# Tuning a nanobody against a Pseudomonas Rap1a/Tai family immunity protein

The starting design is a 116-residue nanobody sitting across a largely helical face of its target, a Rap1a/Tai family immunity protein from Pseudomonas.

Target: MKALMAALALASMMSSGAAWADGNDLMQTCQSLLQFDDNGKANSPMKIGQCIGYMNGAIGIASELNKYLPKEDQICLPNGTSTPIQLARVVVNFMKRSPQIMSYDDGAITLAAFQAAYPCK

Starting nanobody: EVQLVESGGGQVETGGSLRLSCQASGSTSNIALMAWFRQRPGKEREFVATILNFGGLTTYGSSVKGRFTISRDNAKSTVYLQMNSLKPEDTAVYYCYADTVFPDSWGQGTQVTVSS

Co-folded model of the target and the binder:
């Protein structure tokens, strides 16, 4: 009984793993951060935190990967620094200009935006 | 600034093929994606195909999926649109587009005419 229930629960968790965050999710969470930056209103603190965490995580991973990438794929922050707000603005503006990508995985959108905004010289 | 120059347009019979090219120059390191749009007679400009700079992900408009293929060269400065099984409804001016995460850039367009 318990072994069958555990197997069914594991199968259910594995089948639900197809839910990828996409550009629509990224837009929804990061617009809250940009609205806060623009007017000081924290209408959705959870989404603000999610966007900050996402941007800090994405740039932290990208910074560690640079040493393994060819120069043309590397991401180089001006003056070696960025804020989650600056990063979110780059990504959100990219999606607004090119809405055909909104169904892409959020990681692909984010890295494409970072590589274009912050190429190494 | 990025400049885009399309080529490869022309006249072709129904069922035929054409290959469009778009060469980007200038600040090409700032390109996040390149795309093709078209404007059919009397219609608004519509999305045809895109290729994302990171990972080379592609997306197609529903009316061209399975018939058109977007690709790019190794230097990522030229994109192509291979157009197969052409129909009279594909007659349009085809525009190259680049999203540079700054001002976007458009080409001047190239005419494609598909005859019956």
């Amino acid at each position: 009984m318990k072994a069958l229930m555990a197997a069914l629960a594991l199968a259910s968790m594995m089948s639900s793993g197809a839910a990828w965050a996409d550009g629509n999710d990224l837009m929804q969470t990061c617009q809250s951060l940009l609205q806060f930056d623009d007017n000081g209103k924290a209408n959705s603190p959870m989404k603000i935190g999610q966007c900050i965490g996402y941007m800090n995580g994405a740039i932290g991973i990208a910074s560690e990967l640079n040493k393994y990438l060819p120069k043309e794929d590397q991401i180089c922050l001006p003056n070696g620094t960025s804020t989650p707000i600056q990063l979110a603005r780059v990504v959100v503006n990219f999606m607004k200009r090119s809405p055909q990508i909104m169904s892409y995985d959020d990681g692909a959108i984010t890295l494409a935006a970072f590589q274009a905004a912050y190429p190494c010289k | 600034e990025v400049q885009l120059v399309e080529s490869g347009g022309g006249q072709v019979e129904t069922g035929g093929s054409l290959r469009l090219s778009c060469q980007a120059s200038g600040s090409t390191s700032n390109i996040a994606l390149m795309a093709w749009f078209r404007q059919r007679p009397g219609k608004e400009r519509e999305f045809v195909a895109t290729i994302l700079n990171f990972g080379g992900l592609t997306t197609y408009g529903s009316s061209v999926k399975g018939r058109f293929t977007i690709s790019r060269d190794n230097a990522k400065s030229t994109v192509y649109l291979q157009m197969n099984s052409l129909k009279p409804e594909d007659t349009a001016v085809y525009y190259c587009y680049a999203d540079t995460v700054f001002p976007d850039s458009w080409g001047q367009g190239t005419q494609v005419t598909v005859s019956s």

Numbering is sequential along each chain rather than by an antibody scheme. All structures and changes in binding here are computed, and none has been confirmed by measurement.

In CDR1, the nanobody's A32 and L33 rest on target F94, while S29 and N30 meet target P119 and A116. CDR2 spreads L52, F54 and L57 over a hydrophobic stretch that includes target Y104, L111 and A112. From CDR3, D99 forms a salt bridge with target R97. Each mutant is built on, and compared with, the best design so far: the incumbent.

## 1. L33Q + T58D

With L33Q + T58D, affinity will probably fall sharply. The nanobody's L33 lies against target F94 and S98, while T58 only grazes target Y104. The mutant has no dependable pose to inspect. A polar amide may be a poor partner for the phenylalanine ring, though the new charge in CDR2 could also contribute.

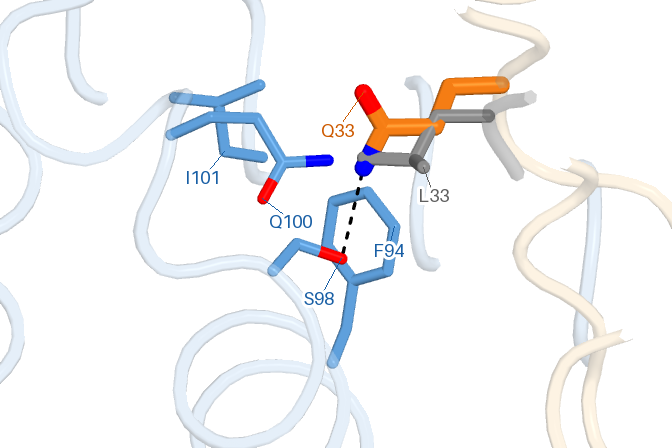
L33Q near target F94, S98, Q100 and I101, with the old side chain gray, the new one orange and target residues blue. Here and below, any dashes link polar atoms that lie close in one sampled model; the text counts only contacts that most of the models share.

## 2. L57V + D99E

When L57V + D99E is introduced, the predicted complex is far weaker, and its arrangement is uncertain. Valine shortens the side chain resting on target Y104. Glutamate keeps the charge that pairs with target R97 but moves it one carbon outward, which could upset both that salt bridge and the hydrogen bond to target S98.

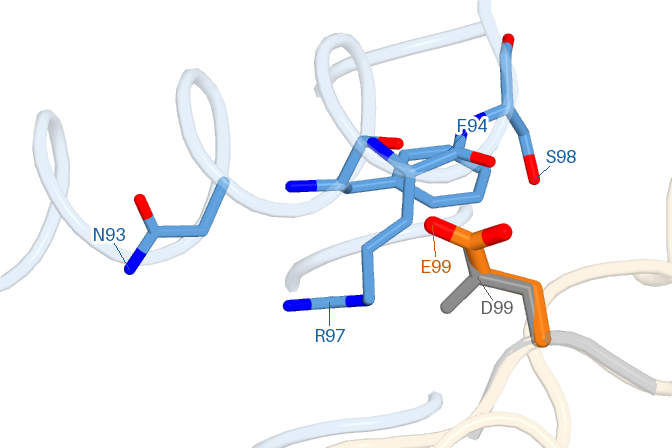
D99E, overlaid on the earlier pose, with target N93, F94, R97 and S98.

## 3. S29T + F54G

Following S29T + F54G, the modelled complex is much less stable and has no convincing orientation. Threonine adds just a methyl beside target P119. Glycine removes the whole ring that covers target L111, A112 and Q115, so lost hydrophobic burial seems the likelier cause.

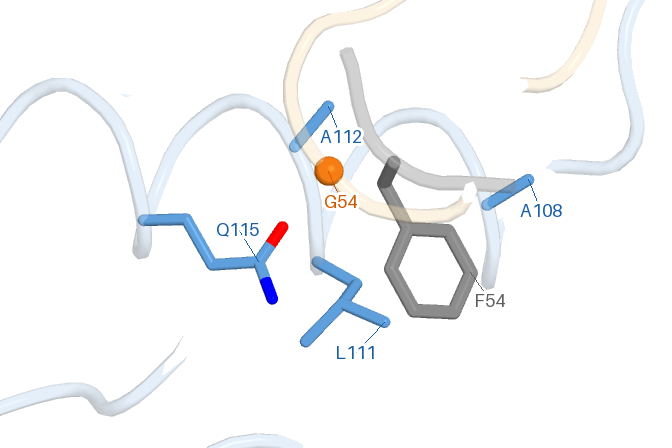
F54G beside target A108, L111, A112 and Q115.

## 4. S29P + V101A

S29P + V101A is likely to be highly detrimental to binding. Proline constrains the CDR1 backbone where serine touches target P119, and alanine trims the CDR3 valine lying on target A116 and A117. Without a trustworthy pose, I cannot separate a distorted loop from lost packing.

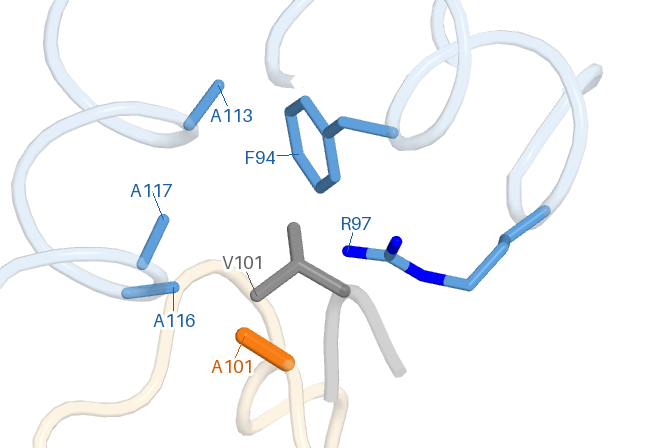
V101A among target F94, R97, A113, A116 and A117.

## 5. S29R + I31L

The predicted consequence of S29R + I31L is greatly weakened binding, with no reliable placement. Arginine puts a long, charged chain where a small serine meets target P119. The nanobody's I31 only brushes target A116, so any harm from leucine might come through the shape of CDR1.

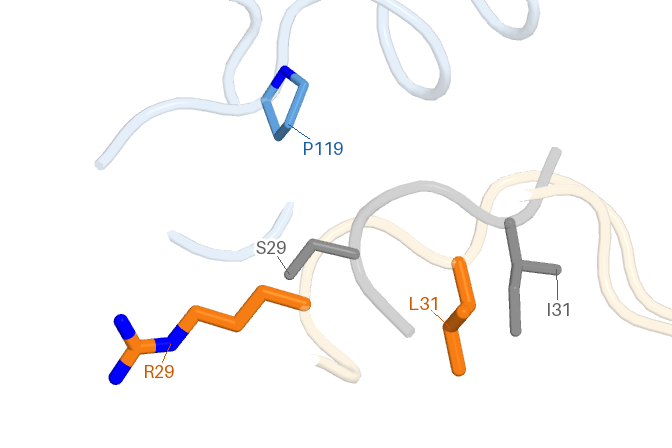
S29R and I31L with target P119.

## 6. N30S + F102V

Predicted binding with N30S + F102V worsens drastically, and the docking becomes ambiguous. The nanobody's N30 hydrogen-bonds to the backbone of target A116, which serine may not reach. F102 bonds to target R97 through its main chain, and a β-branched valine could shift that stretch of CDR3.

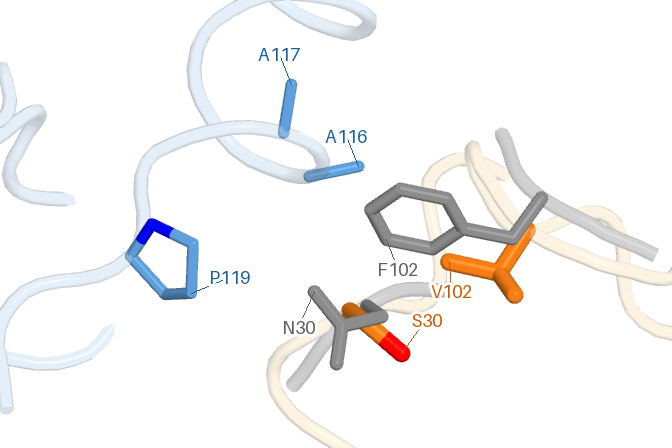
N30S and F102V near target A116, A117 and P119.

## 7. N30R + N53K

With N30R + N53K, affinity will probably drop steeply. Arginine replaces the amide bonded to target A116, and lysine enters a CDR2 position with no persistent target contact. Both add length and positive charge, but no credible pose emerges to show which is the trouble.

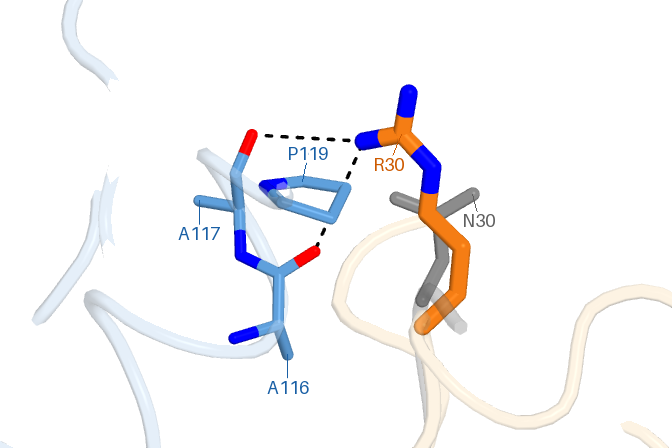
N30R beside target A116, A117 and P119.

## 8. T50V + T59S

When T50V + T59S is introduced, the complex is predicted to be much weaker, with no well-defined geometry. Valine removes a hydroxyl next to the polar target Q100. Serine keeps the hydroxyl that bonds to target Y104 but loses a methyl that may help pack against it. These modest changes suggest a sensitive patch.

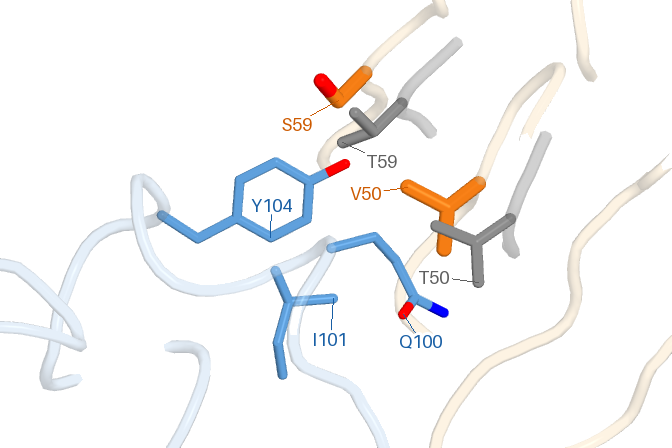
T50V and T59S facing target Q100, I101 and Y104.

## 9. L33I + D99S

Following L33I + D99S, the computed complex is far less stable and cannot be placed with assurance. Isoleucine moves the branch point of a side chain fitted against target F94 and S98. Serine gives up the charge and some of the reach of D99, which spans target F94, R97 and S98. Either could matter, and the starting design remains the incumbent.

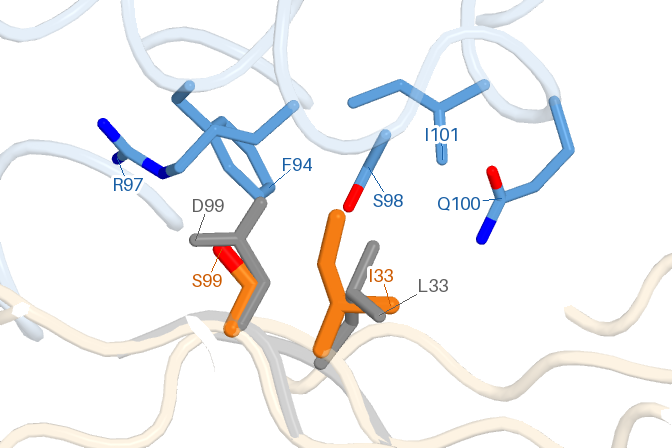
L33I and D99S, overlaid on the earlier pose, with target F94, R97, S98, Q100 and I101.

## 10. D99N + F102Y

D99N + F102Y is likely to be beneficial for binding. The nanobody's N99 loses the salt bridge to target R97, keeps the hydrogen bond to target S98 and the packing on target F94, and adds a bond to the F94 backbone. An amide can donate to a carbonyl, as a carboxylate cannot, which may explain the fit.

Y102 retains the main-chain bond to target R97, while the nanobody's L33 and V101 gain packing on target I101 and V90, respectively. Neither mutation can be credited alone, and both go forward in the new incumbent.

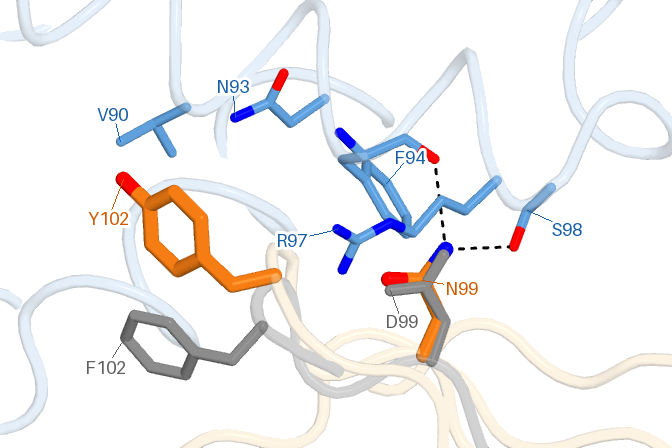
D99N and F102Y with target V90, N93, F94, R97 and S98.

## 11. T50D + P103D

The predicted consequence of T50D + P103D is strengthened binding. In the incumbent, T50 packs against and hydrogen-bonds to target Q100. Aspartate bonds to both target Q100 and Y104, plausibly because its two oxygens can accept from two donors. Position 103 only skims target R97, before and after.

The backbones of the nanobody's L57 and T59 now bond to target Y104, and its Y97 bonds to target S98, although L33 loses target I101. The contacts point toward D50 without isolating it. This mutant becomes the incumbent.

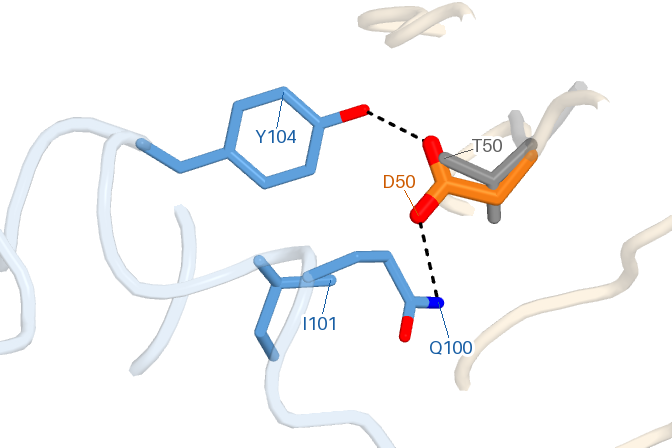
T50D with target Q100, I101 and Y104.

## 12. S29T + D103N

Predicted binding with S29T + D103N holds. Threonine trades serine's packing on target P119 for glancing contacts with target Q115, A116 and P119. Position 103 stays marginal to target R97, and its charge appears dispensable. Tolerance of S29T here also casts more suspicion on F54G in mutant 3. The incumbent stays.

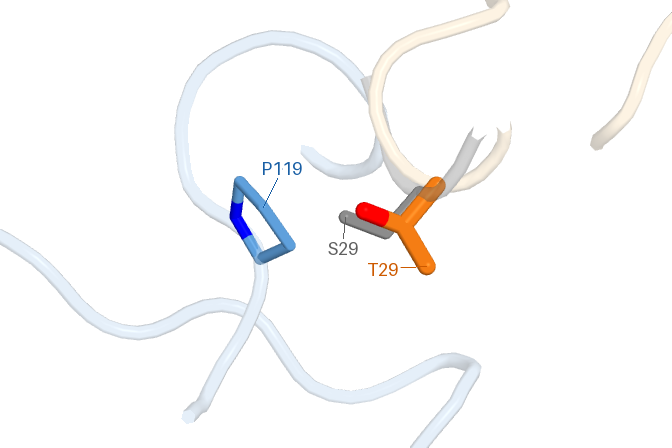
S29T beside target P119.

## 13. T59N + N99A

With T59N + N99A, affinity will probably stay about the same. N59 keeps the main-chain bond to target Y104, with packing replacing the side-chain bond. A99 loses the hydrogen bonds to target F94 and S98. Elsewhere, the nanobody's V101 gains target A117, Y102 loses it, and L52 leaves target F94. The contacts do not explain why so little changes, but the amide at 99 seems not to be essential. Neither mutation is kept.

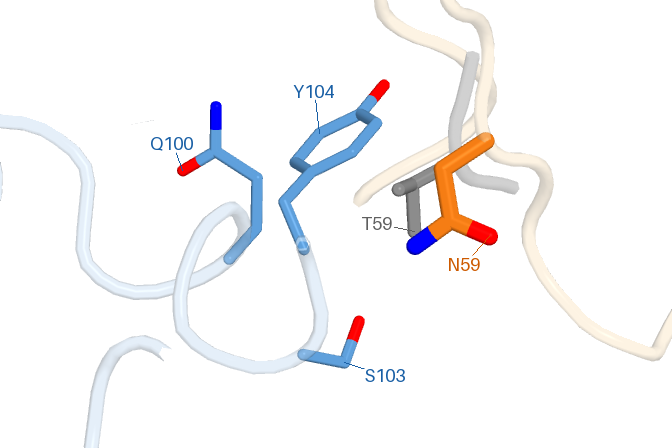
T59N near target Q100, S103 and Y104.

## 14. I31Y + A32L

When I31Y + A32L is introduced, the predicted complex is far weaker and lacks a settled binding mode. Tyrosine enlarges a residue at the fringe of target Q115 and A116. Leucine replaces an alanine already touching target F94, where I suspect there is no room for three more carbons.

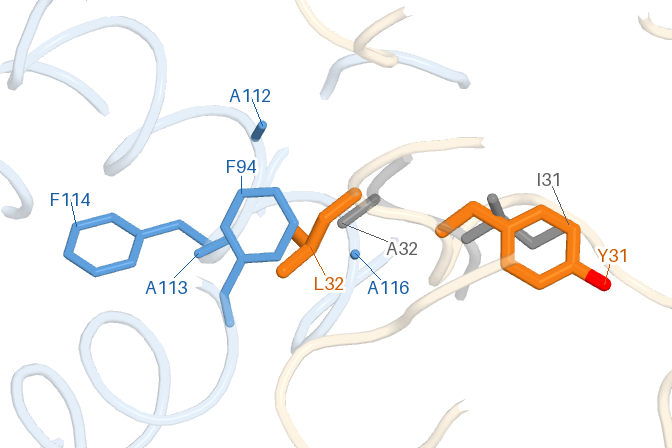
I31Y and A32L, overlaid on the earlier pose, with target F94, A112, A113, F114 and A116.

## 15. N30R + D50E

Following N30R + D50E, the modelled complex is less stable. R30 gives up the bond to target A116 and lies on target P119. E50 still bonds to target Q100 and Y104 and now packs against both, while the nanobody's F54 gains target L69. However, the backbones of L57 and T59 lose their bonds to target Y104, as though the longer acid nudges CDR2 out of position.

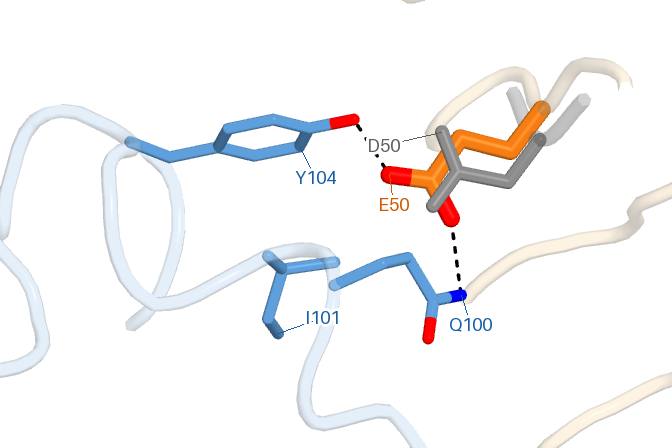
D50E facing target Q100, I101 and Y104.

## 16. N30R + D103E

N30R + D103E is likely to be neutral for binding. R30 exchanges the bond to target A116 for one to the backbone of target A117 and packs on target P119, while E103 remains peripheral to target R97. The nanobody's N53 and D50 gain contacts with target A112 and Y104, respectively, but S29 loses target P119 and Y102 loses its bond to target A117.

Since arginine is tolerated here, D50E and N53K look the likelier culprits in mutants 15 and 7. The incumbent is unchanged.

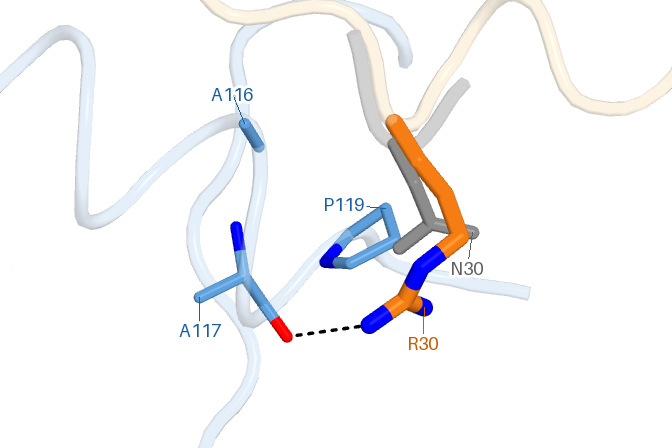
N30R with target A116, A117 and P119.

## 17. L52G + L57I

The predicted consequence of L52G + L57I is severely weakened binding, with no clear pose. Glycine deletes the leucine bridging target F94, Y104 and A108, probably leaving a cavity. Isoleucine may also disturb position 57, which holds target Y104 through both side chain and backbone.

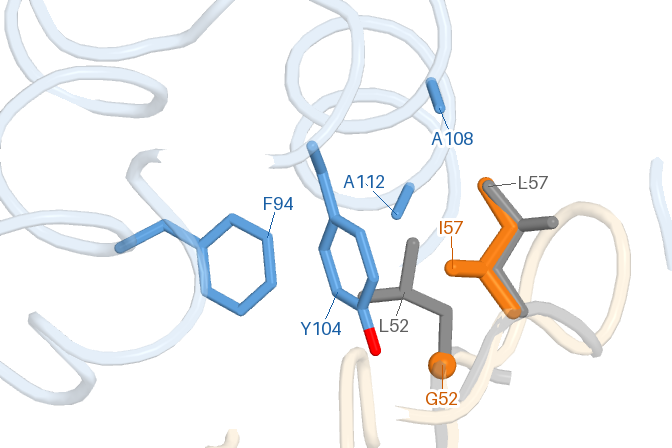
L52G and L57I, overlaid on the earlier pose, with target F94, Y104, A108 and A112.

## 18. L52V + Y97A

Predicted binding with L52V + Y97A worsens greatly. V52 still touches target Y104 but no longer reaches target F94 or A108. In CDR3, alanine loses the tyrosine's hydrogen bonds to target S98 and the backbone of target R97. The nanobody's L57 and Y102 also lose bonds, to target Y104 and A117, and a salt bridge from its K76 to target D73 evidently does not compensate.

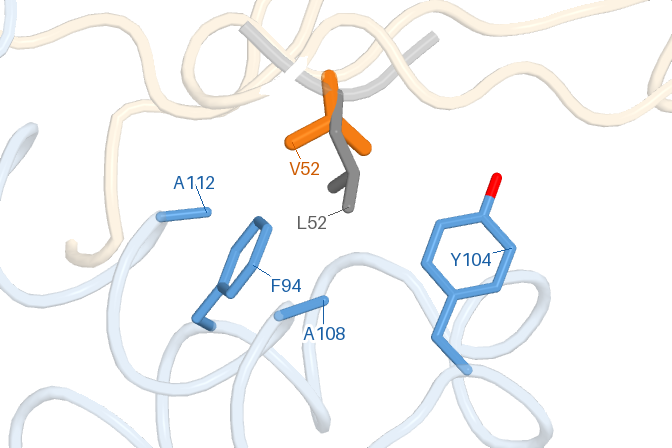
L52V among target F94, Y104, A108 and A112.

## 19. A32F + L33F

With A32F + L33F, affinity will probably decrease sharply, and the nanobody has no secure placement. Both original side chains already touch target F94. Aromatic partners might seem attractive for that ring, but two added rings probably overfill the space.

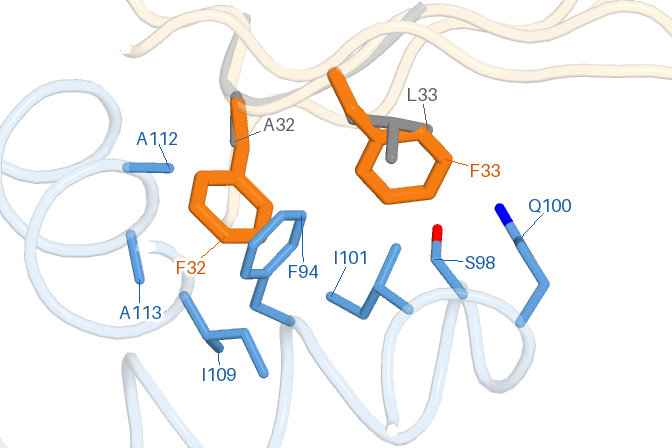
A32F and L33F, overlaid on the earlier pose, with target F94, S98, Q100, I101, I109, A112 and A113.

## The final design

The best design is mutant 11, carrying T50D + D99N + F102Y + P103D. It is predicted to bind far better than the start, with moderate confidence in the modelled interface.

Final nanobody: EVQLVESGGGQVETGGSLRLSCQASGSTSNIALMAWFRQRPGKEREFVADILNFGGLTTYGSSVKGRFTISRDNAKSTVYLQMNSLKPEDTAVYYCYANTVYDDSWGQGTQVTVSS

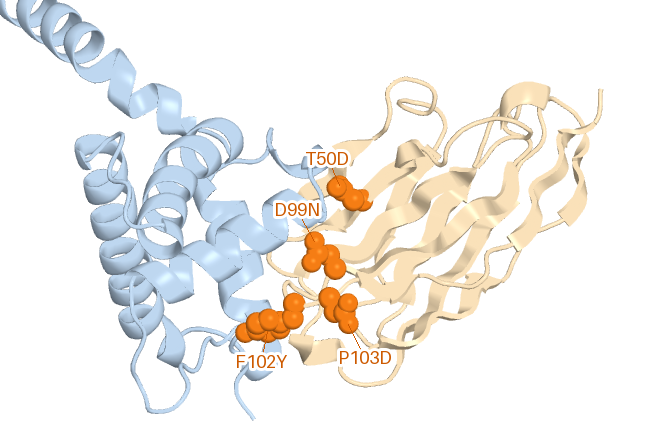
The final complex, with the target pale blue, the nanobody pale orange and side chains that differ from the start as orange spheres.

## What this target wants

The predictions favor closely fitted hydrophobic packing bordered by hydrogen bonds, though paired mutations leave individual preferences as inferences. Around target F94, they favor the nanobody's small A32 and aliphatic L33 and L52. They also favor keeping its F54 over target L111 and A112, L57 on target Y104, and V101 against target V90, F94 and A113.

For target Q100 and Y104, the preferred partner is a short acceptor, D50, supported by main-chain bonds from nanobody residues 57 to 59. Around target R97 and S98, the favored combination is the nanobody's Y97, N99 and Y102. Position 99 need not be acidic, and in the final model the nanobody's D104 supplies the salt bridge to target R97.

The nanobody's rim allows some freedom, with threonine at 29, arginine at 30 and asparagine or glutamate at 103 all tolerated. The predictions argue against adding bulk at 32 and 33, shrinking 52, 54 or 97, and lengthening the acid at 50.